Researcher: The surface this minibinder covers on migration and invasion enhancer 1, from Nematocera, is mostly loops, with some helix alongside.

The target sequence is MSQREELNQKPHVDIEYCNVCNSKPQCLELAGLIREQIPEAEVVCRTGRRGSFEVQINDTLVHSKLSSLAFPRYEEVVQNVRNARDGLPVNKVTEQPITDCVVQ

The 86-residue starting binder is NNQNLEKLSQRERKRQLQMVASQLQDMIFFYEDNGLHQYIPDTRRLHGEIMRAMAGKVSAAQFRRFKRMAERLRQRILRVRALLNQ

Co-folded model of the target and the binder:
Amino acid sequence: MSQREELNQKPHVDIEYCNVCNSKPQCLELAGLIREQIPEAEVVCRTGRRGSFEVQINDTLVHSKLSSLAFPRYEEVVQNVRNARDGLPVNKVTEQPITDCVVQ
Amino acid sequence: NNQNLEKLSQRERKRQLQMVASQLQDMIFFYEDNGLHQYIPDTRRLHGEIMRAMAGKVSAAQFRRFKRMAERLRQRILRVRALLNQ
């Protein structure tokens, strides 16, 4: 049995990022936010394809920067990790159009 | 939400334009990786315009224009990708 198929198991989050794009800070920020809110989650930031920022939760791809050319909304990633912890479905994360204002 | 773009400080405008510049570079990567070099010159041109504008003061009008142009280029690449997958 090579896959985890248990209810309420520890979520596994894999974030592939582009090192030459300097996306490591974004990965560390997202990983930190996940660990802060879901301490039982296992989060891995790993280098990969040029242009990537690909988020998988328990082997389900929930965001692809290669596909959308956008970073994910972090709070939606965190909600998906929470869903995975609770045995609920994970869903694709909403991309942020460039025209939207990011209000701090 | 879009009406707030005119109220942003210079620092915030530049922070957001740096993110846009990074996204434009990602589009160039996509075109290079797929041999679609005909789409690179205008994307690289906008990237250069943004980088040069950030060396000075960025007006609200420039800021809106850059973001609209970048979003058009993102929508184009999504359309191109859809055609490649047919």

How are its variants compared?

Modeller: All structures and changes in binding come from computational prediction, with no laboratory measurement. Each variant is made from, and compared with, the best design so far, which we call the reference.

Researcher: What does changing binder asparagine 1 to valine do? Asn1 sits in a loop, with no stable contact to the target.

Modeller: Predicted binding is essentially unchanged, so the starting design remains the reference. Valine finds no lasting partner either.

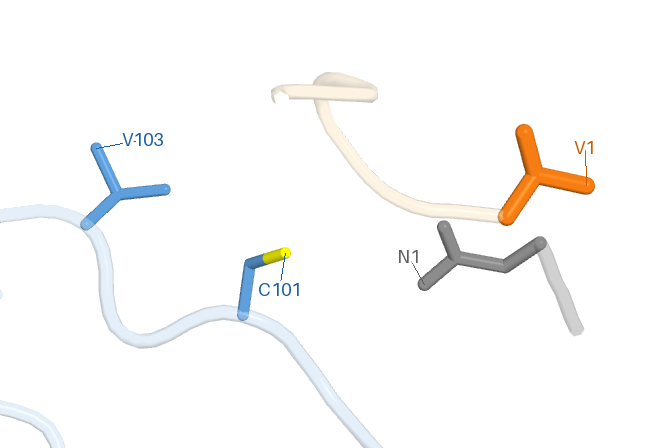
Asparagine 1 to valine, with the old side chain in gray, the new one in orange, and target Cys101 and Val103 in blue. The close-ups each come from a single predicted structure, whose polar contacts are dashed; the text goes by what most predictions agree on, which may be fewer bonds.

Researcher: And glutamine 25 to methionine, in helix 2? Gln25 also lacks a consistent contact.

Modeller: This is expected to enhance affinity greatly, and the variant becomes the reference. Met25 rests against target Cys21. Its flexible, nonpolar side chain probably suits that sulfur-containing neighbor, outweighing a few contacts lost elsewhere.

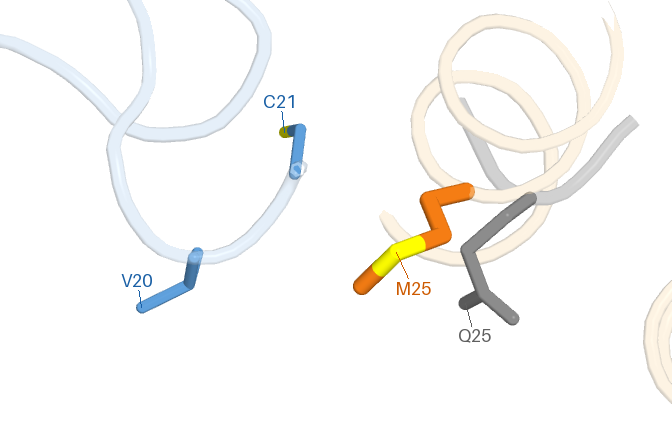
Glutamine 25 to methionine, with target Val20 and Cys21.

Researcher: On the same helix, Met19 lies against target Gln26 and Phe71. What about methionine 19 to serine?

Modeller: It comes out far behind in the prediction, so Met19 stays. No reliable bound arrangement emerges, but serine is presumably too short and polar to cover the aromatic ring as methionine does.

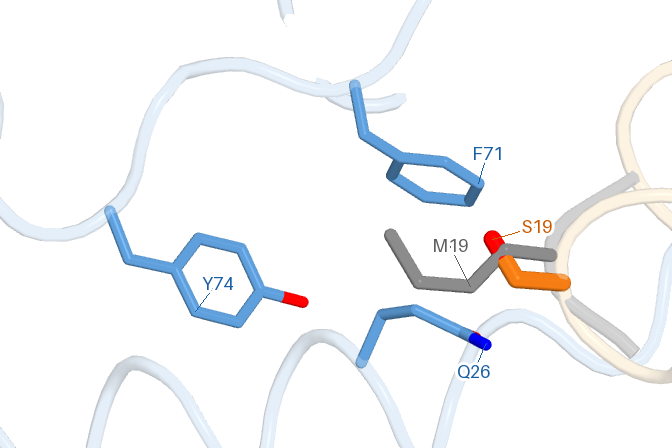
Methionine 19 to serine, with target Gln26, Phe71 and Tyr74.

Researcher: The binder's loop residue Leu8 only grazes target Val102 and Val103. How does leucine 8 to serine fare?

Modeller: The predicted effect is neutral, and Leu8 is kept. Serine has no regular partner, and binder Leu5 leaves target Cys101, suggesting that this peripheral packing contributes little.

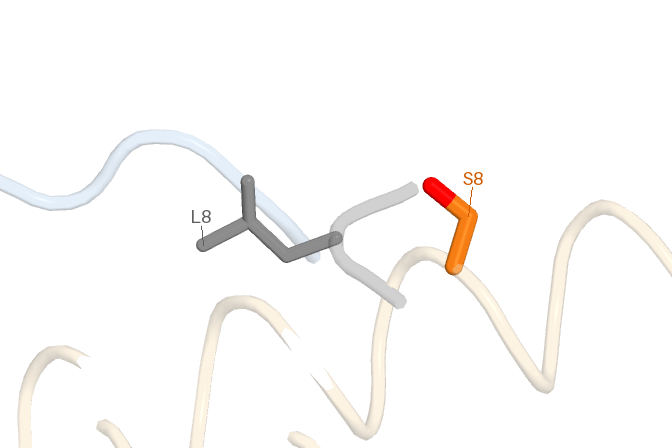
Leucine 8 to serine, with the old binder overlaid on the new pose and no target residue close enough to draw.

Researcher: In helix 4, Lys67 touches target Ile98 and hydrogen-bonds to the backbone there and at Asp100. What happens with lysine 67 to glutamate?

Modeller: That is predicted to diminish binding and is set aside. Glu67 still touches Ile98, but the hydrogen bonds disappear. A likely reason is that a carboxylate cannot donate them to backbone carbonyls, and target Asp100 may also repel it.

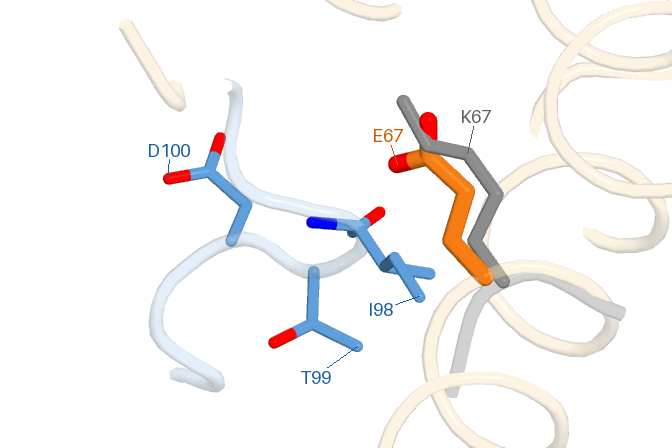
Lysine 67 to glutamate, with target Ile98, Thr99 and Asp100.

Researcher: What of phenylalanine 29 to isoleucine? This helix 2 ring covers target Cys21, Arg50 and Gly51.

Modeller: The variant underperforms badly in silico, so Phe29 remains. The binder can no longer be placed with confidence. Perhaps a shorter, branched side chain cannot span those residues as a flat ring does, despite being hydrophobic.

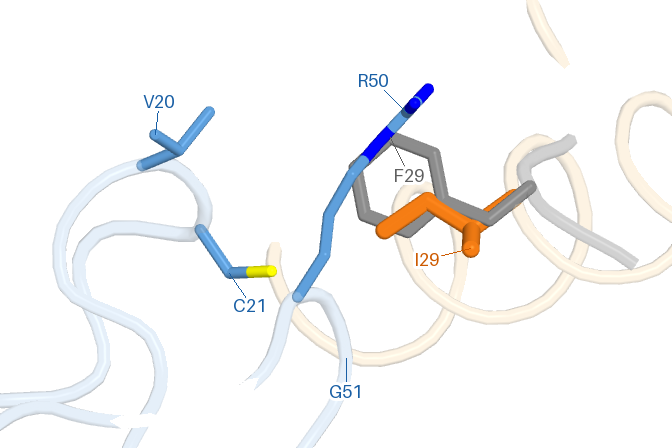
Phenylalanine 29 to isoleucine, with target Val20, Cys21, Arg50 and Gly51.

Researcher: And asparagine 2 to glutamine, at a loop position with no persistent target contact?

Modeller: It comes out level in the prediction and is not carried forward. The longer amide does not engage the target either.

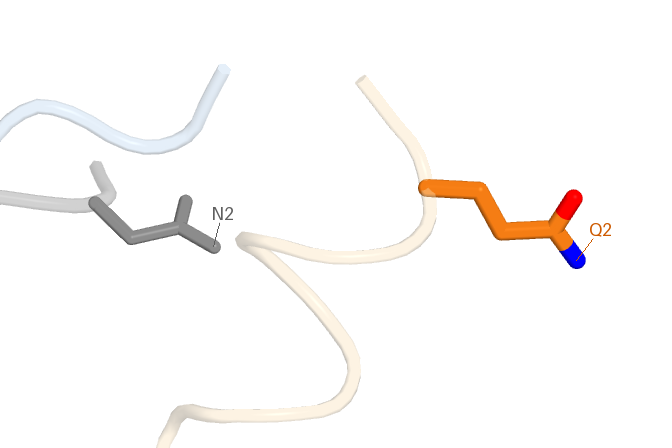
Asparagine 2 to glutamine, with the old binder overlaid on the new pose and no target residue within drawing range.

Researcher: Arg81, in helix 4, hydrogen-bonds to the backbone of target Ser67. What does arginine 81 to phenylalanine do?

Modeller: It is expected to reduce affinity sharply, and the reference stands. There is no trustworthy complex to inspect, but phenylalanine cannot make that bond, and its rigid ring may fit the target loop poorly.

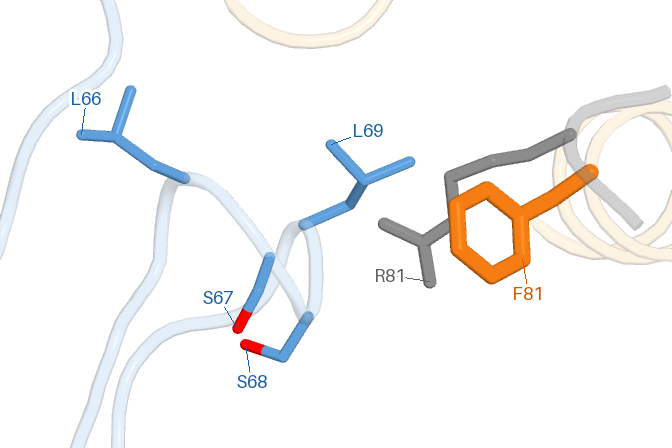
Arginine 81 to phenylalanine, with target Leu66, Ser67, Ser68 and Leu69.

Researcher: Glu32, in helix 2, forms a salt bridge with target Arg50. How about glutamate 32 to aspartate?

Modeller: The predicted effect is negative, so Glu32 stays. Asp32 holds no stable contact. It has the same charge but is one carbon shorter, which probably leaves Arg50 out of easy reach.

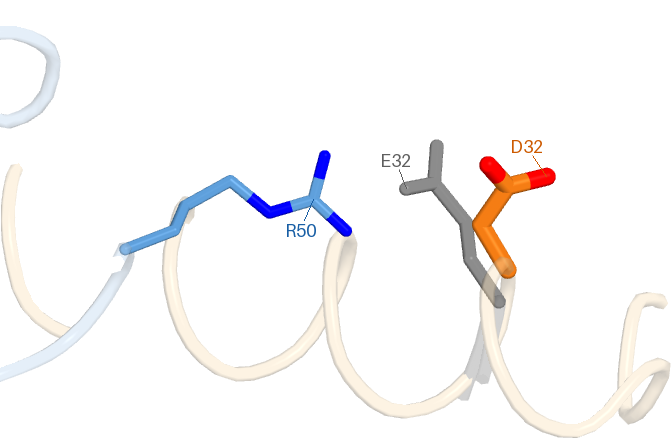
Glutamate 32 to aspartate, with target Arg50.

Researcher: Its neighbor Asp33 also pairs with target Arg50. What follows from aspartate 33 to asparagine?

Modeller: This variant comes out behind in the prediction and is dropped. Asn33 loses the salt bridge, and binder Ser22 loses contacts with target Lys65 and Phe71. Since the size hardly changes, the missing charge is the likely cause.

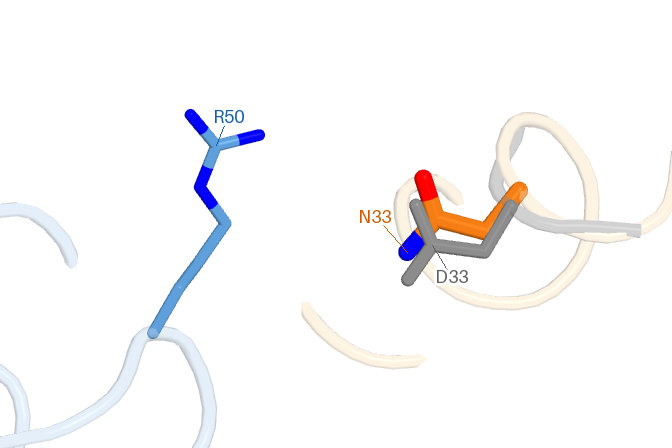
Aspartate 33 to asparagine, with target Arg50.

Researcher: Returning to the ring over target Cys21, Arg50 and Gly51, what about phenylalanine 29 to aspartate?

Modeller: It underperforms in silico, so Phe29 is retained. Asp29 forms a salt bridge with Arg50 but gives up the ring's packing. Partial compensation by that charge may explain why the setback is milder than with isoleucine.

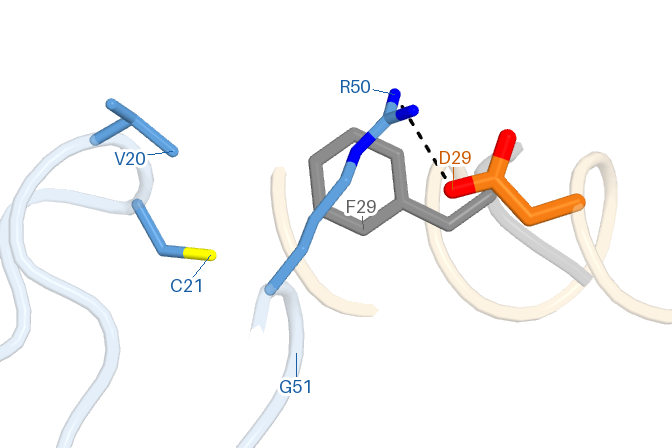
Phenylalanine 29 to aspartate, with target Val20, Cys21, Arg50 and Gly51.

Researcher: Asp26, in helix 2, lies against target Lys65 in a salt bridge. How does aspartate 26 to serine compare?

Modeller: It is predicted to boost binding substantially, making this the reference. Ser26 hydrogen-bonds to Lys65 and tucks against target Gly51, bonding to its backbone too. Binder Met25 now reaches target Val20, and binder Met27 meets target Leu69. The smaller side chain seems to let the helix settle more snugly.

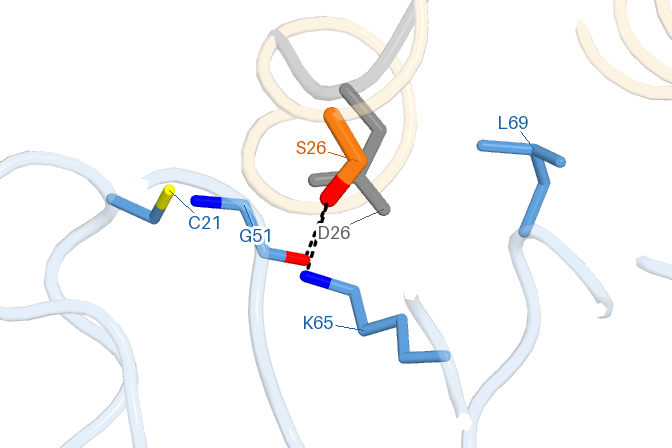
Aspartate 26 to serine, with target Cys21, Gly51, Lys65 and Leu69.

Researcher: With that serine bonded to target Gly51 and Lys65, what does serine 26 to phenylalanine do?

Modeller: The predicted effect is strongly negative, and Ser26 stays. The ring presses on target Gly51, Lys65 and Leu69, but serine's hydrogen bonds vanish, as do those from binder Ser22 to Lys65. This spot apparently favors something small and polar.

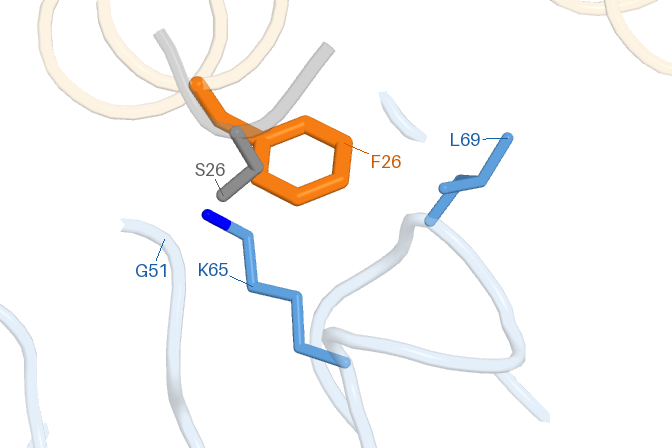
Serine 26 to phenylalanine, with target Gly51, Lys65 and Leu69.

Researcher: And arginine 74 to glutamate, in helix 4? On the target, Arg74 bonds to the Ser68 backbone, leans on Leu69 and Ile98, and forms a salt bridge with Glu95.

Modeller: Expected affinity is about the same, so the reference keeps Arg74. Glu74 instead touches target Pro97 and Ile98 and hydrogen-bonds to the latter's backbone. These contacts may offset the lost ones, though shifts elsewhere complicate the picture.

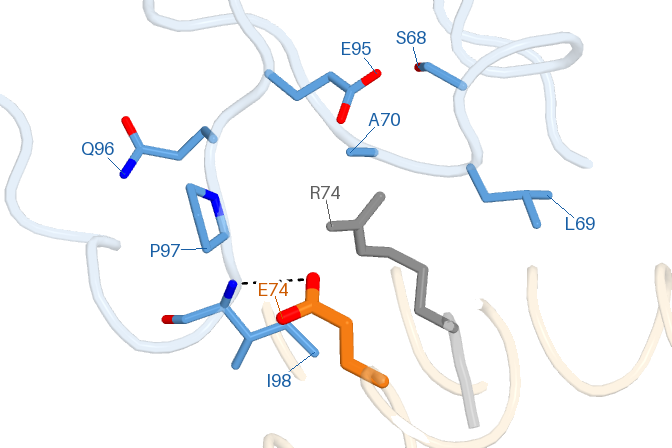
Arginine 74 to glutamate, with target Ser68, Leu69, Glu95, Pro97 and Ile98.

Researcher: Arg15, in helix 2, makes a salt bridge with target Glu29. What about arginine 15 to glutamate?

Modeller: The two perform alike in silico, and Arg15 is kept. Glu15 has no lasting partner, so the bridge probably adds little, as is common for charge pairs exposed to water.

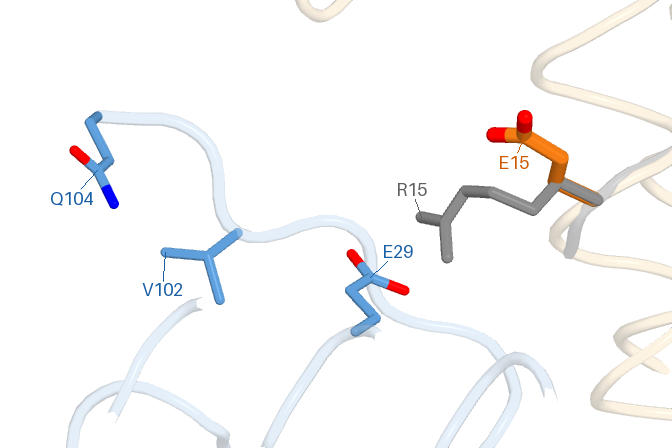
Arginine 15 to glutamate, with target Glu29, Val102 and Gln104.

Researcher: Gln23, also in helix 2, bonds to the backbone of target Leu69 and sits against target Ala70, Phe71 and Ile98. How does glutamine 23 to isoleucine fare?

Modeller: It comes out ahead in the prediction and becomes the reference. Ile23 loses the hydrogen bond but keeps those nonpolar neighbors, which probably suit a hydrocarbon better than an amide. Binder Arg74 now bonds to the Leu69 backbone, perhaps making up the loss.

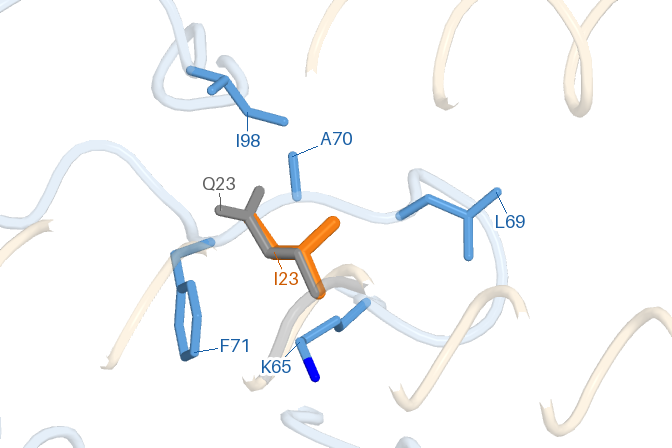
Glutamine 23 to isoleucine, with target Leu69, Ala70, Phe71 and Ile98.

Researcher: In this reference, Gln18 on helix 2 hydrogen-bonds to the backbone of target Cys21. What does glutamine 18 to asparagine change?

Modeller: Predicted binding holds steady, and the mutation is not adopted. Asn18 bonds to the backbone and side chain of target Asn22 instead, apparently an even trade.

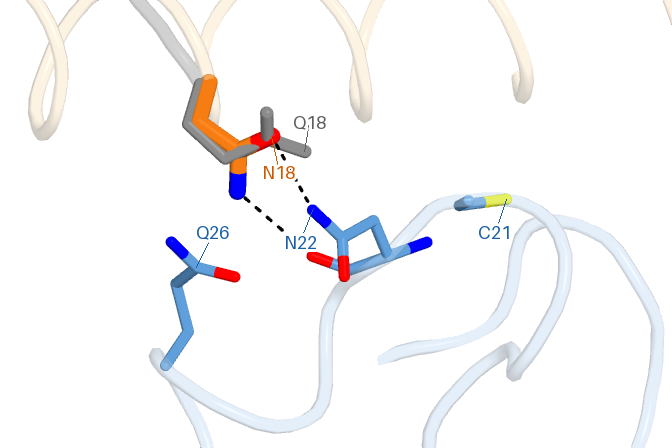
Glutamine 18 to asparagine, with target Cys21, Asn22 and Gln26.

Researcher: And glutamine 18 to threonine, starting from that same bond to target Cys21?

Modeller: The predicted effect is again neutral, leaving Gln18 in place. Thr18 merely brushes target Asn22 and Gln26, suggesting that a hydrogen bond here is dispensable.

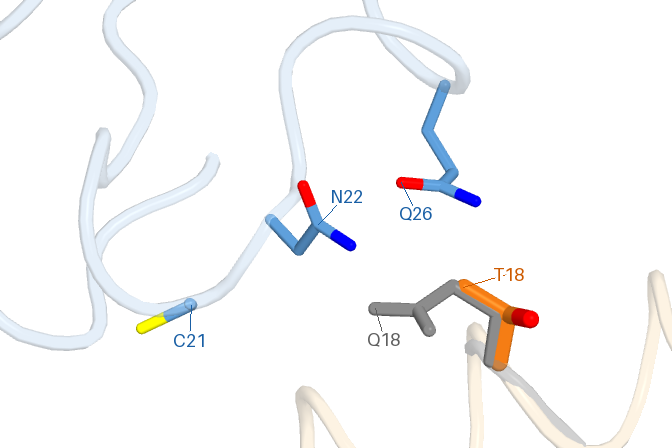
Glutamine 18 to threonine, with target Cys21, Asn22 and Gln26.

Researcher: Which design ranks highest overall?

Modeller: The one combining glutamine 25 to methionine, aspartate 26 to serine and glutamine 23 to isoleucine. It comes out far ahead of the start in the prediction, with a confidently modelled interface.

Its sequence is NNQNLEKLSQRERKRQLQMVASILMSMIFFYEDNGLHQYIPDTRRLHGEIMRAMAGKVSAAQFRRFKRMAERLRQRILRVRALLNQ

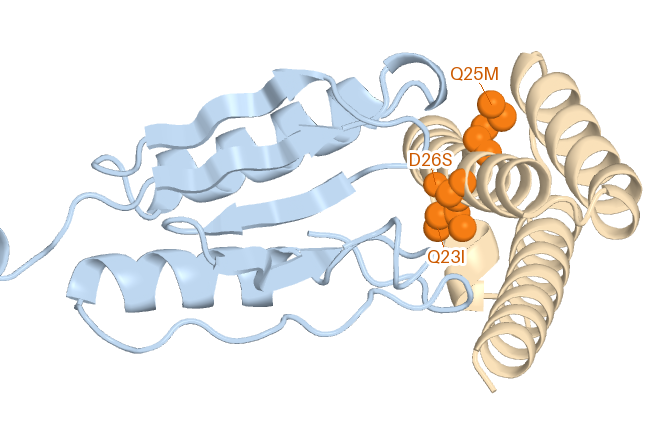
The whole final complex, with the target in pale blue, the binder in pale orange, and side chains that differ from the start as orange spheres.

Researcher: So what does this target want from a binder?

Modeller: The predictions favor nonpolar side chains along binder helix 2: Met19 and Ile23 against target Phe71, Met25 against target Cys21, and an aromatic Phe29 reaching from there to target Arg50 and Gly51. Among them, binder position 26 does best with a small hydrogen-bonding residue, serine. Target Arg50 is best matched by negative charges at binder positions 32 and 33, with glutamate's length at 32. On helix 4, the predictions favor long hydrogen-bond donors, Lys67 and Arg81, directed at the backbone of the target's loops.

Binder positions 1, 2, 8, 15, 18 and 74 tolerate the mutations examined. What the predictions disfavor is shrinking Met19, replacing the Phe29 ring, putting bulk at position 26, shortening Glu32, neutralizing Asp33, or removing the donors at positions 67 and 81.